# Side-chain changes at the interface of an antibody Fv and a KTSC domain-containing protein

The starting design was an antibody Fv whose heavy chain (HC) and light chain (LC) both rested against a KTSC domain-containing protein from Mesorhizobium. All structures and binding outcomes were computed, and none was tested by experiment. Residues are numbered sequentially along each chain.

Target sequence: MPSTSIRKTEYDPDRRILSVWFVATGKRYEFEGVPPETFAAFRAAFAKGRYFNDHIRNNFRYHLVASDSDPG

Starting design: VH: QVQLVQSGAEVKKPGASVKVSCKASGYTFTDYYMHWVRQAPGQGLEWMGWINPNTGRTNYAQKVQGRVTMTADTSTSTAYMDLRSLRSDDTAVYYCARDEFEDGMAVWGQGTTVTVSS VL: DIVMTQTPLSLSVTPGQPASISCKSSQSEEDLRVSSTLYWYLQKPGQPPQLLIYEVSDRASGVPDRFSGSGSGTDFTLKISRVEAEDVGIYYCMQKVGVIYTFGQGTKVEIK

Folding the sequences together gives this model.
């Protein structure tokens, strides 16, 4: 399993913010300015980790959302 | 079993070029970015750039912008770093390193010594 | 350009005693809104660097819990609670800011 395995995504189309939770770290990152069509392609991608590396990573500003990943 | 094996030592004259190879094994080559990092004798680590082997997209450190080309051959799972117009201060050990988003560079090649002298 | 400044550049530690290494980023407050994170590496003599800490404070696989990272903004610290002989080498911080990666100049740790 590649360590860029994605556990979960959420998208806010009004703010164009894509949230990605990673399996390895359990951390959530918010990517800013992501177009709805990019999220649709990401969601439809067969290899989501590869799509992330190719089209999301290093194409949008992002930040870590430290308090939102409570493993509980 | 994940390994990065680099090409052998090189001796070059100023003005020449060098191309260092980094052969990957034990993982899917196109799923991970590759970095190049160098270290001059007695000095610290200096990041040179990264490549996404799946797309060929690169980003280079400002100090080497214009003199470096990083490429990847997916058919041989091999990354390359080509440094042109060599100067004596390019003498260094050159490393390739595999990274994953936010997990850092956890897998490194053994290093390739490049000596530039007249 | 981001500059990472480590202090001290060298330290000599009695075995079993703690060590602390500081890493400060020249990243401005405006730049703090750009995606960034911090890593620590150890380079033992004659070896490639090895990852110790990622995401400021998370230990890499197999790294003993005597190593801890902390910090925020532009100020970061690596602590070794009890230095052992196998911890000798040069420690580097590295900051990722957007697509750019920058190493500190290194801190040599020796046993006295």
């Amino acid at each position: 399993m590649p360590s860029t395995s994605i556990r979960k995504t959420e998208y806010d189309p009004d703010r164009r913010i894509l949230s990605v939770w990673f399996v390895a770290t359990g951390k959530r990152y918010e990517f800013e300015g992501v177009p709805p069509e990019t999220f649709a392609a990401f969601r439809a991608a067969f290899a989501k980790g590869r799509y992330f590396n190719d089209h999301i990573r290093n194409n949008f500003r992002y930040h870590l959302v430290a308090s939102d990943s409570d493993p509980g | 079993q994940v390994q990065l094996v680099q090409s052998g030592a090189e001796v070059k004259k100023p003005g020449a070029s060098v191309k260092v190879s980094c052969k990957a094994s034990g993982y899917t080559f196109t799923d991970y970015y590759m970095h190049w990092v160098r270290q001059a004798p007695g000095q610290g680590l200096e990041w040179m750039g990264w490549i996404n082997p799946n797309t060929g997209r690169t980003n280079y450190a400002q100090k080497v912008q214009g003199r470096v080309t990083m490429t990847a051959d997916t058919s041989t799972s091999t990354a390359y770093m080509d440094l042109r117009s060599l100067r004596s201060d390019d003498t260094a050990v050159y490393y390739c390193a595999r990274d994953e988003f936010e997990d850092g560079m956890a897998v490194w090649g053994q290093g390739t010594t490049v000596t530039v002298s007249s | 350009d981001i500059v990472m400044t480590q202090t001290p550049l060298s330290l000599s530690v009695t075995p079993g005693q703690p060590a602390s290494i500081s890493c400060k980023s020249s990243q401005s407050e405006e730049d703090l809104r750009v995606s960034s994170t911090l890593y620590w590496y150890l380079q033992k003599p004659g070896q490639p660097p090895q990852l110790l800490i990622y995401e400021v404070s998370d230990r890499a696989s197999g790294v003993p819990d005597r190593f801890s990272g902390s910090g925020s903004g532009t100020d970061f610290t690596l602590k070794i609670s009890r230095v052992e002989a196998e911890d000798v080498g040069i420690y580097y911080c590295m900051q990722k800011v957007g697509v750019i990666y920058t190493f500190g100049q290194g801190t040599k740790v020796e046993i006295k």

In CDR-H3, HC Phe101 sat among target Phe22, Tyr29, Phe31, Phe52, Arg57 and Tyr62, while HC Asp99 formed a salt bridge with target Arg57. CDR-H1 and CDR-H2 met the target's helical residues Arg50, Asn53 and Asp54. The light chain lay against strand residues, including target Lys27, Tyr29 and Tyr62, and the neighbouring loops.

## HC Phe101Met and LC Arg33Lys

The variant combining HC Phe101Met and LC Arg33Lys was predicted to bind worse than the starting design. Methionine replaced a ring lodged among target aromatics, while lysine kept the charge of a residue whose backbone hydrogen-bonded to target Arg61. No reliable pose emerged. Loss of the ring seemed the likelier cause, although the mutations were not separated.

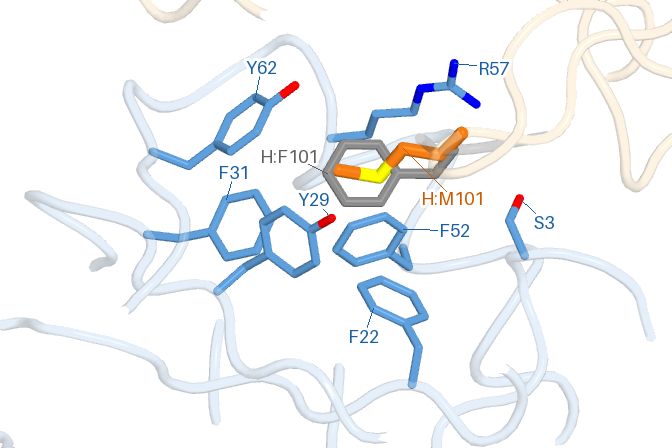
HC Phe101Met, with the old side chain in gray, the new one in orange and target residues, including Phe22, Phe31 and Phe52, in blue. These views use one predicted model apiece and draw its polar contacts as dashes; some don't hold up in repeat predictions, and the text doesn't count them.

## HC Phe101Val

HC Phe101Val scored below the starting design. The complex could not be modelled with confidence, but a short, branched valine probably could not reach across the aromatic pocket that phenylalanine had occupied.

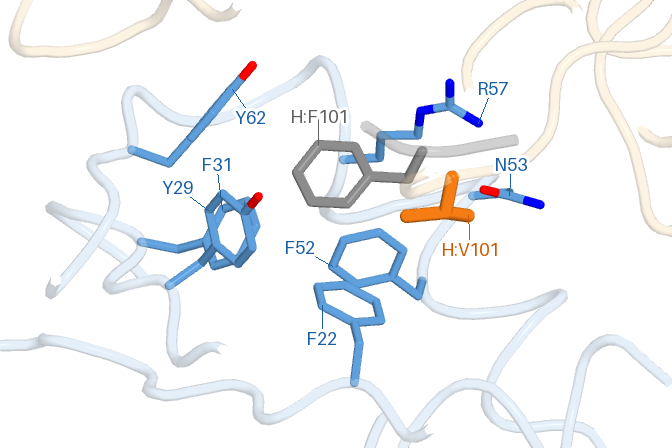
HC Phe101Val among target residues including Phe22, Tyr29, Phe52 and Tyr62.

## HC Asn54Tyr and LC Lys96Tyr

With HC Asn54Tyr and LC Lys96Tyr, predicted binding was weaker than for the starting design. HC Asn54 had packed against target Arg50 and Asp54 and hydrogen-bonded to the latter, while LC Lys96 had hydrogen-bonded to target Tyr62. The variant's placement was uncertain, and a bulky ring could have disrupted either polar site.

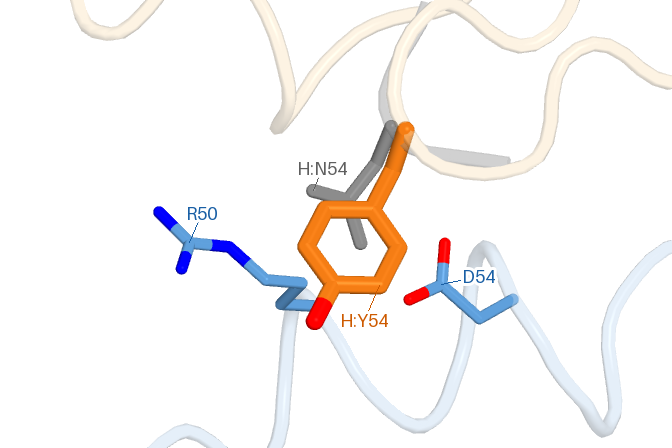
HC Asn54Tyr, overlaid on the earlier design's pose, beside target Arg50 and Asp54.

## LC Glu55Tyr

LC Glu55Tyr scored about level with the starting design and was not retained. Glutamate had lain against target Lys27 and hydrogen-bonded to target Tyr29. Tyrosine instead contacted target Leu64, and HC Phe101 lost its contact with target Phe31. The new hydrophobic packing may have roughly offset these losses.

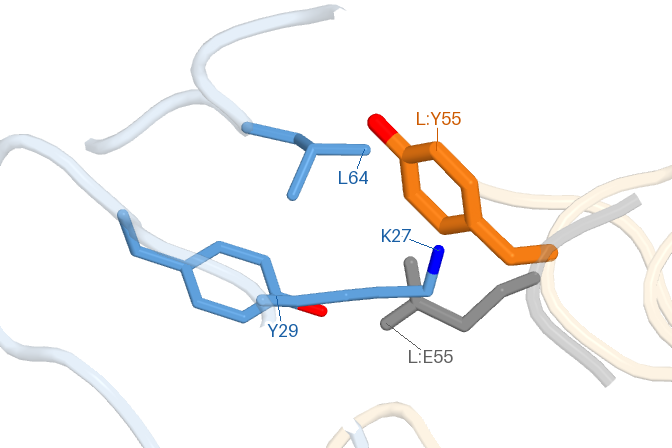
LC Glu55Tyr with target Lys27, Tyr29 and Leu64.

## HC Asn54Ile

HC Asn54Ile was expected to reduce affinity relative to the starting design. Isoleucine is close to asparagine in size, but its side chain cannot donate a hydrogen bond to target Asp54. No dependable pose was obtained, so the value of a polar group beside target Arg50 and Asp54 remained an inference.

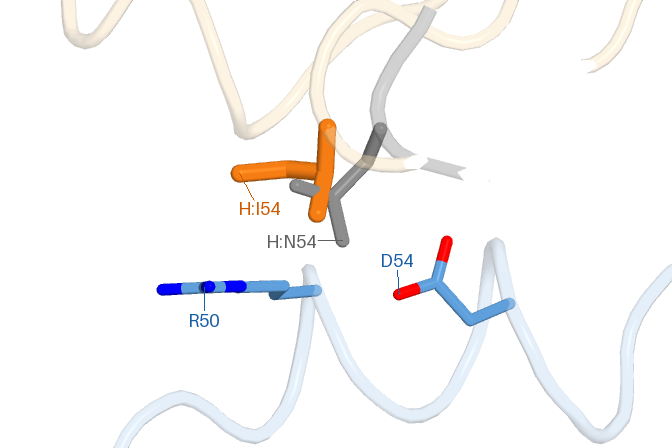
HC Asn54Ile next to target Arg50 and Asp54.

## HC Glu100Gln

The HC Glu100Gln variant was predicted to bind better than the starting design and became the best design so far. Glutamate had packed against target Ser3 and hydrogen-bonded to it, whereas glutamine only grazed target Ser5, Asn53 and Arg57. These contacts did not explain the gain. Removing a negative charge from a loop that also held HC Asp99, Glu102 and Asp103 may have helped.

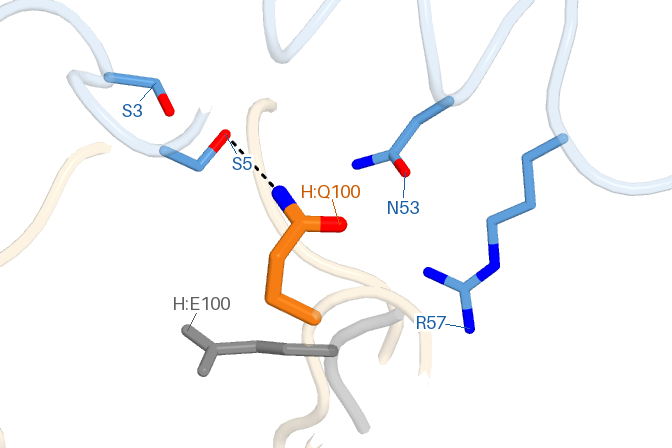
HC Glu100Gln with target Ser3, Ser5, Asn53 and Arg57.

## HC Tyr32Phe and LC Arg33Lys

Together, HC Tyr32Phe and LC Arg33Lys scored above the best design so far, and both were carried forward with HC Gln100. Before and after the change, HC residue 32 only brushed target Asn53, and LC residue 33 made a backbone hydrogen bond to target Arg61. Elsewhere, LC Tyr101 gained a hydrogen bond to target Arg57, and HC Glu102 lost one to target Tyr62. The benefit may thus have been indirect, and it could not be assigned to either mutation.

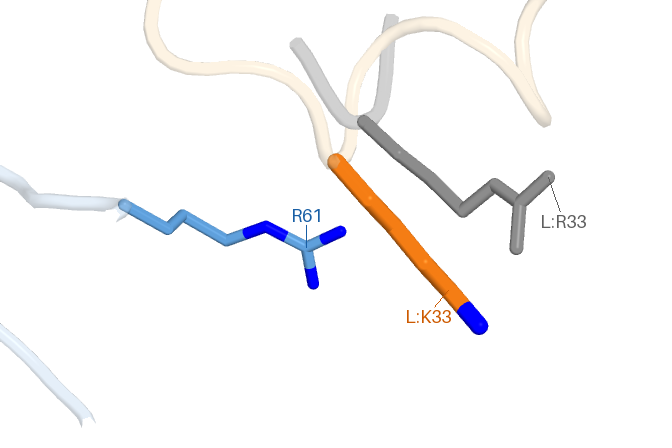
LC Arg33Lys beside target Arg61.

## HC Gln100Leu

HC Gln100Leu left predicted binding essentially unchanged from the best design so far, and glutamine stayed. Both side chains made only marginal contact with target Ala24, suggesting that the polarity of an uncharged residue mattered little here.

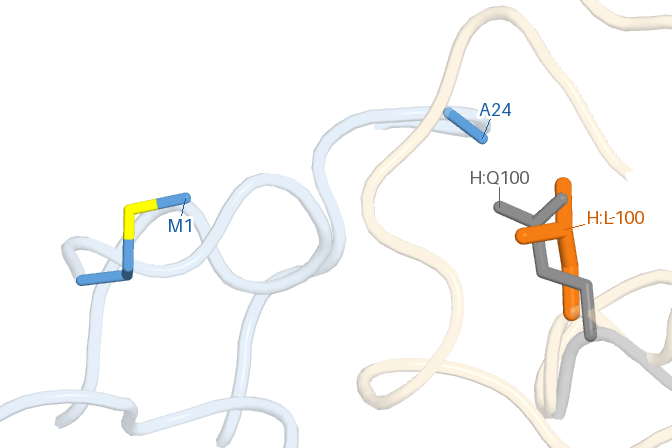
HC Gln100Leu with target Met1 and Ala24.

## HC Phe101Tyr

The HC Phe101Tyr variant was predicted to bind far worse than the best design so far. Phenylalanine had remained in the target's aromatic pocket, but with tyrosine the complex had no trustworthy pose. The added hydroxyl probably lacked either room or a hydrogen-bonding partner in this largely nonpolar site.

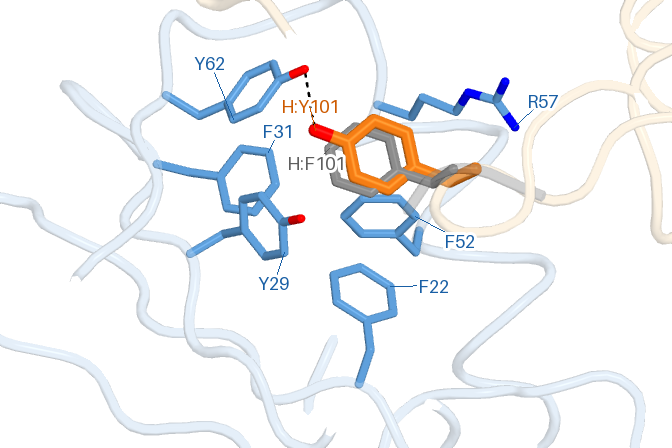
HC Phe101Tyr among target Phe22, Tyr29, Phe31, Phe52, Arg57 and Tyr62.

## HC Glu102Ile

HC Glu102Ile scored on a par with the best design so far and was set aside. Isoleucine preserved glutamate's packing against target Phe22 and Tyr29, but not Thr25. Meanwhile, HC Arg57 gained a hydrogen bond to target Asn59, and target Ser3 gained packing from HC Gln100 and a hydrogen bond from HC Asp103. The carboxylate appeared dispensable, perhaps because other contacts compensated.

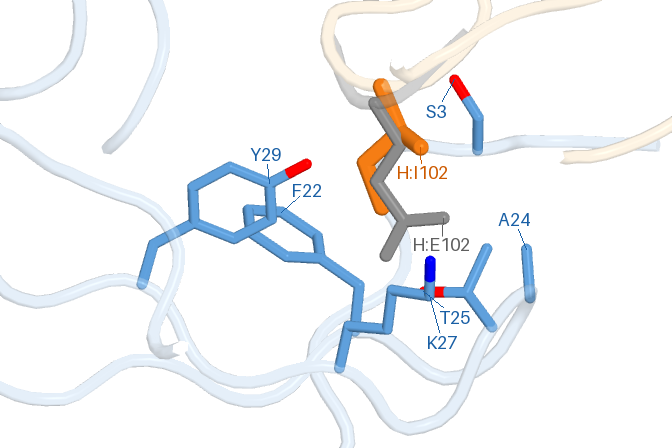
HC Glu102Ile with target residues including Phe22, Thr25 and Tyr29.

## LC Glu55Tyr on the updated background

Applied to the best design so far, LC Glu55Tyr was now expected to reduce affinity. Here glutamate already contacted target Leu64, besides packing against target Tyr29 and hydrogen-bonding to it. Tyrosine kept only the leucine contact, so what had earlier been an exchange was plausibly a net loss. New packing of HC Thr30 against target Arg50, and of HC Phe32 and Gln100 against target Ser5, apparently did not make up for it.

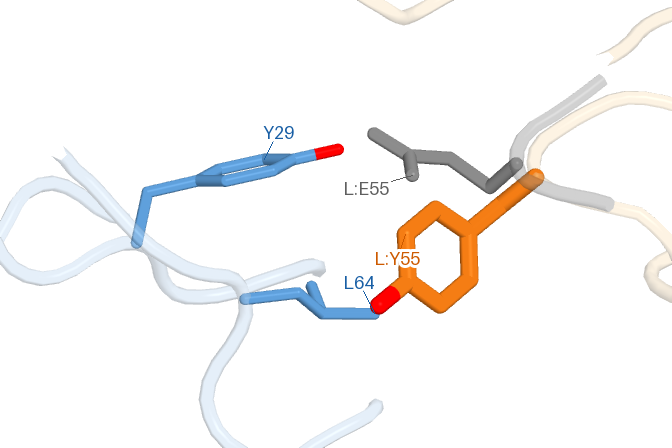
LC Glu55Tyr beside target Tyr29 and Leu64.

## HC Gln100Arg

Predicted binding was far stronger with HC Gln100Arg than for the best design so far, and arginine was carried forward. Like glutamine, it scarcely reached target Ala24, and it added only a glancing contact with target Arg57, too little to explain the change. Charge balance within the acidic CDR-H3 loop was one possible reason, since glutamate ranked lowest, neutral glutamine and leucine in between, and arginine highest.

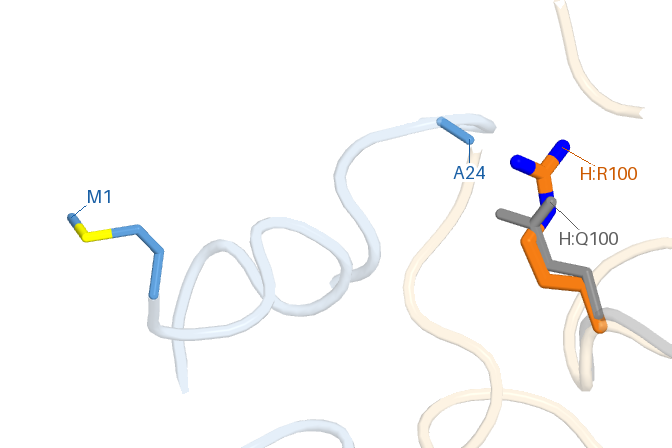
HC Gln100Arg with target Met1 and Ala24.

## HC Phe29Asp and HC Arg100Asn

HC Phe29Asp with HC Arg100Asn scored below the best design so far. HC Phe29 had made no consistent target contact, and aspartate only skimmed target Thr4. Asparagine retained just the faint contact with target Arg57. HC Asp31 lost its salt bridge to target Arg50 and packed against target Gly49, while HC Asn54 gained a hydrogen bond to target Arg50. Replacing a phenylalanine that typically anchors CDR-H1 may have shifted that loop, but loss of the arginine could also have been responsible.

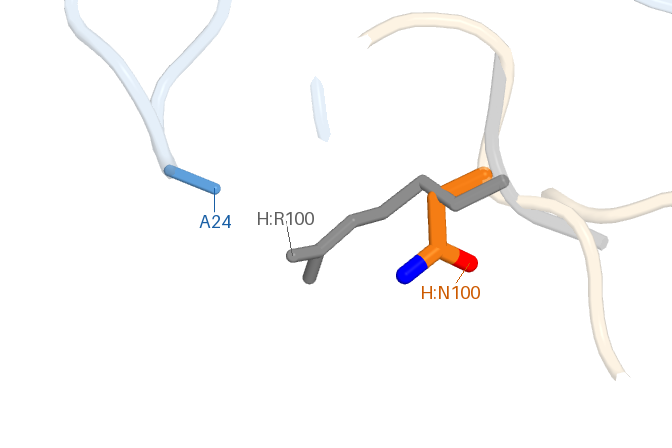
HC Arg100Asn near target Ala24.

## LC Glu55Lys

LC Glu55Lys was expected to reduce affinity sharply relative to the best design so far. Glutamate had hydrogen-bonded to target Tyr29 and packed against it and Leu64, whereas the lysine variant could not be placed reliably. Lysine cannot accept such a bond, and its positive charge may also have repelled nearby target Lys27.

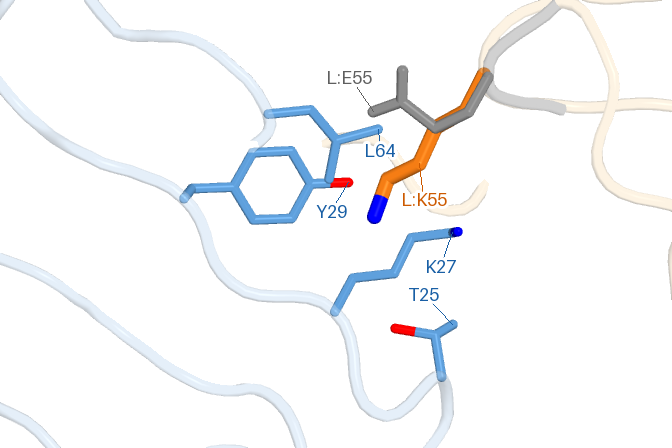
LC Glu55Lys, overlaid on the earlier design's pose, with target Thr25, Lys27, Tyr29 and Leu64.

## LC Val99Thr

The LC Val99Thr variant was predicted to bind about as well as the best design so far, and valine was kept. Both residues packed against target Asn58, and HC Arg57 gained a hydrogen bond to that residue's backbone. Their shared branched shape probably mattered more than threonine's hydroxyl.

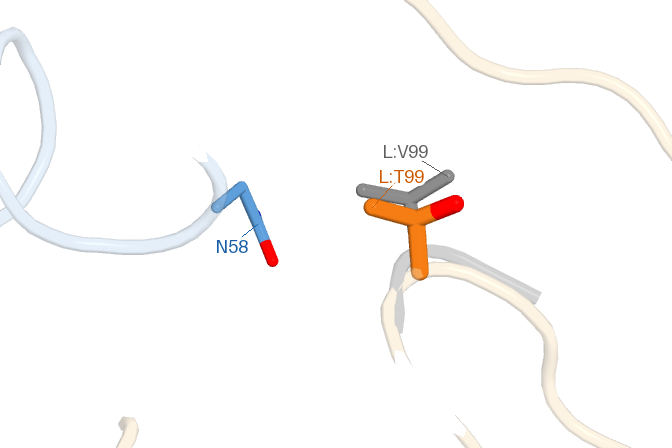
LC Val99Thr beside target Asn58.

## The design with HC Tyr32Phe, HC Glu100Arg and LC Arg33Lys

The best design overall carried HC Tyr32Phe, HC Glu100Arg and LC Arg33Lys, and it was predicted to bind far better than the starting design.

Final design: VH: QVQLVQSGAEVKKPGASVKVSCKASGYTFTDFYMHWVRQAPGQGLEWMGWINPNTGRTNYAQKVQGRVTMTADTSTSTAYMDLRSLRSDDTAVYYCARDRFEDGMAVWGQGTTVTVSS VL: DIVMTQTPLSLSVTPGQPASISCKSSQSEEDLKVSSTLYWYLQKPGQPPQLLIYEVSDRASGVPDRFSGSGSGTDFTLKISRVEAEDVGIYYCMQKVGVIYTFGQGTKVEIK

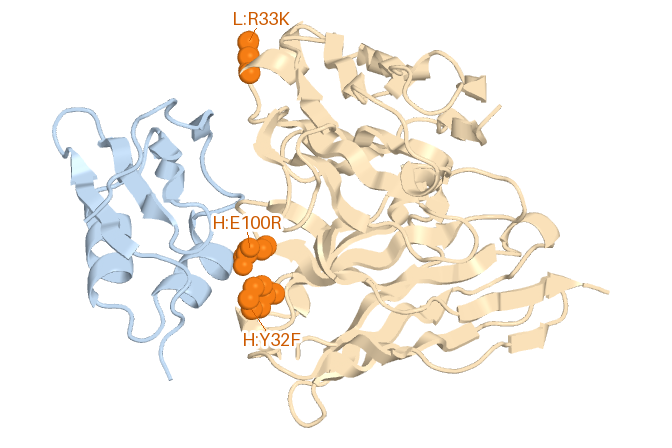
The whole final complex, with the target in pale blue, the binder in pale orange and the side chains that differ from the start as orange spheres.

The predictions favored an aromatic centre surrounded by polar contacts. Phenylalanine at HC 101 suited the pocket around target Phe22, Tyr29, Phe31 and Phe52. Asparagine at HC 54 and glutamate at LC 55 supplied hydrogen bonds to target Asp54 and Tyr29, respectively. Salt bridges from HC Asp31, HC Asp99 and LC Asp58 to target Arg50, Arg57 and Lys27 were also present in the final design, although those positions were never varied.

At HC 100, the predictions favored arginine over neutral or acidic residues despite its sparse contacts. HC Phe32 and LC Lys33 were supported only as a pair, while HC 102 tolerated isoleucine and LC 99 tolerated threonine. The changes to avoid, according to the predictions, were a smaller or hydroxylated side chain at HC 101, a hydrophobic one at HC 54, and tyrosine or especially lysine at LC 55.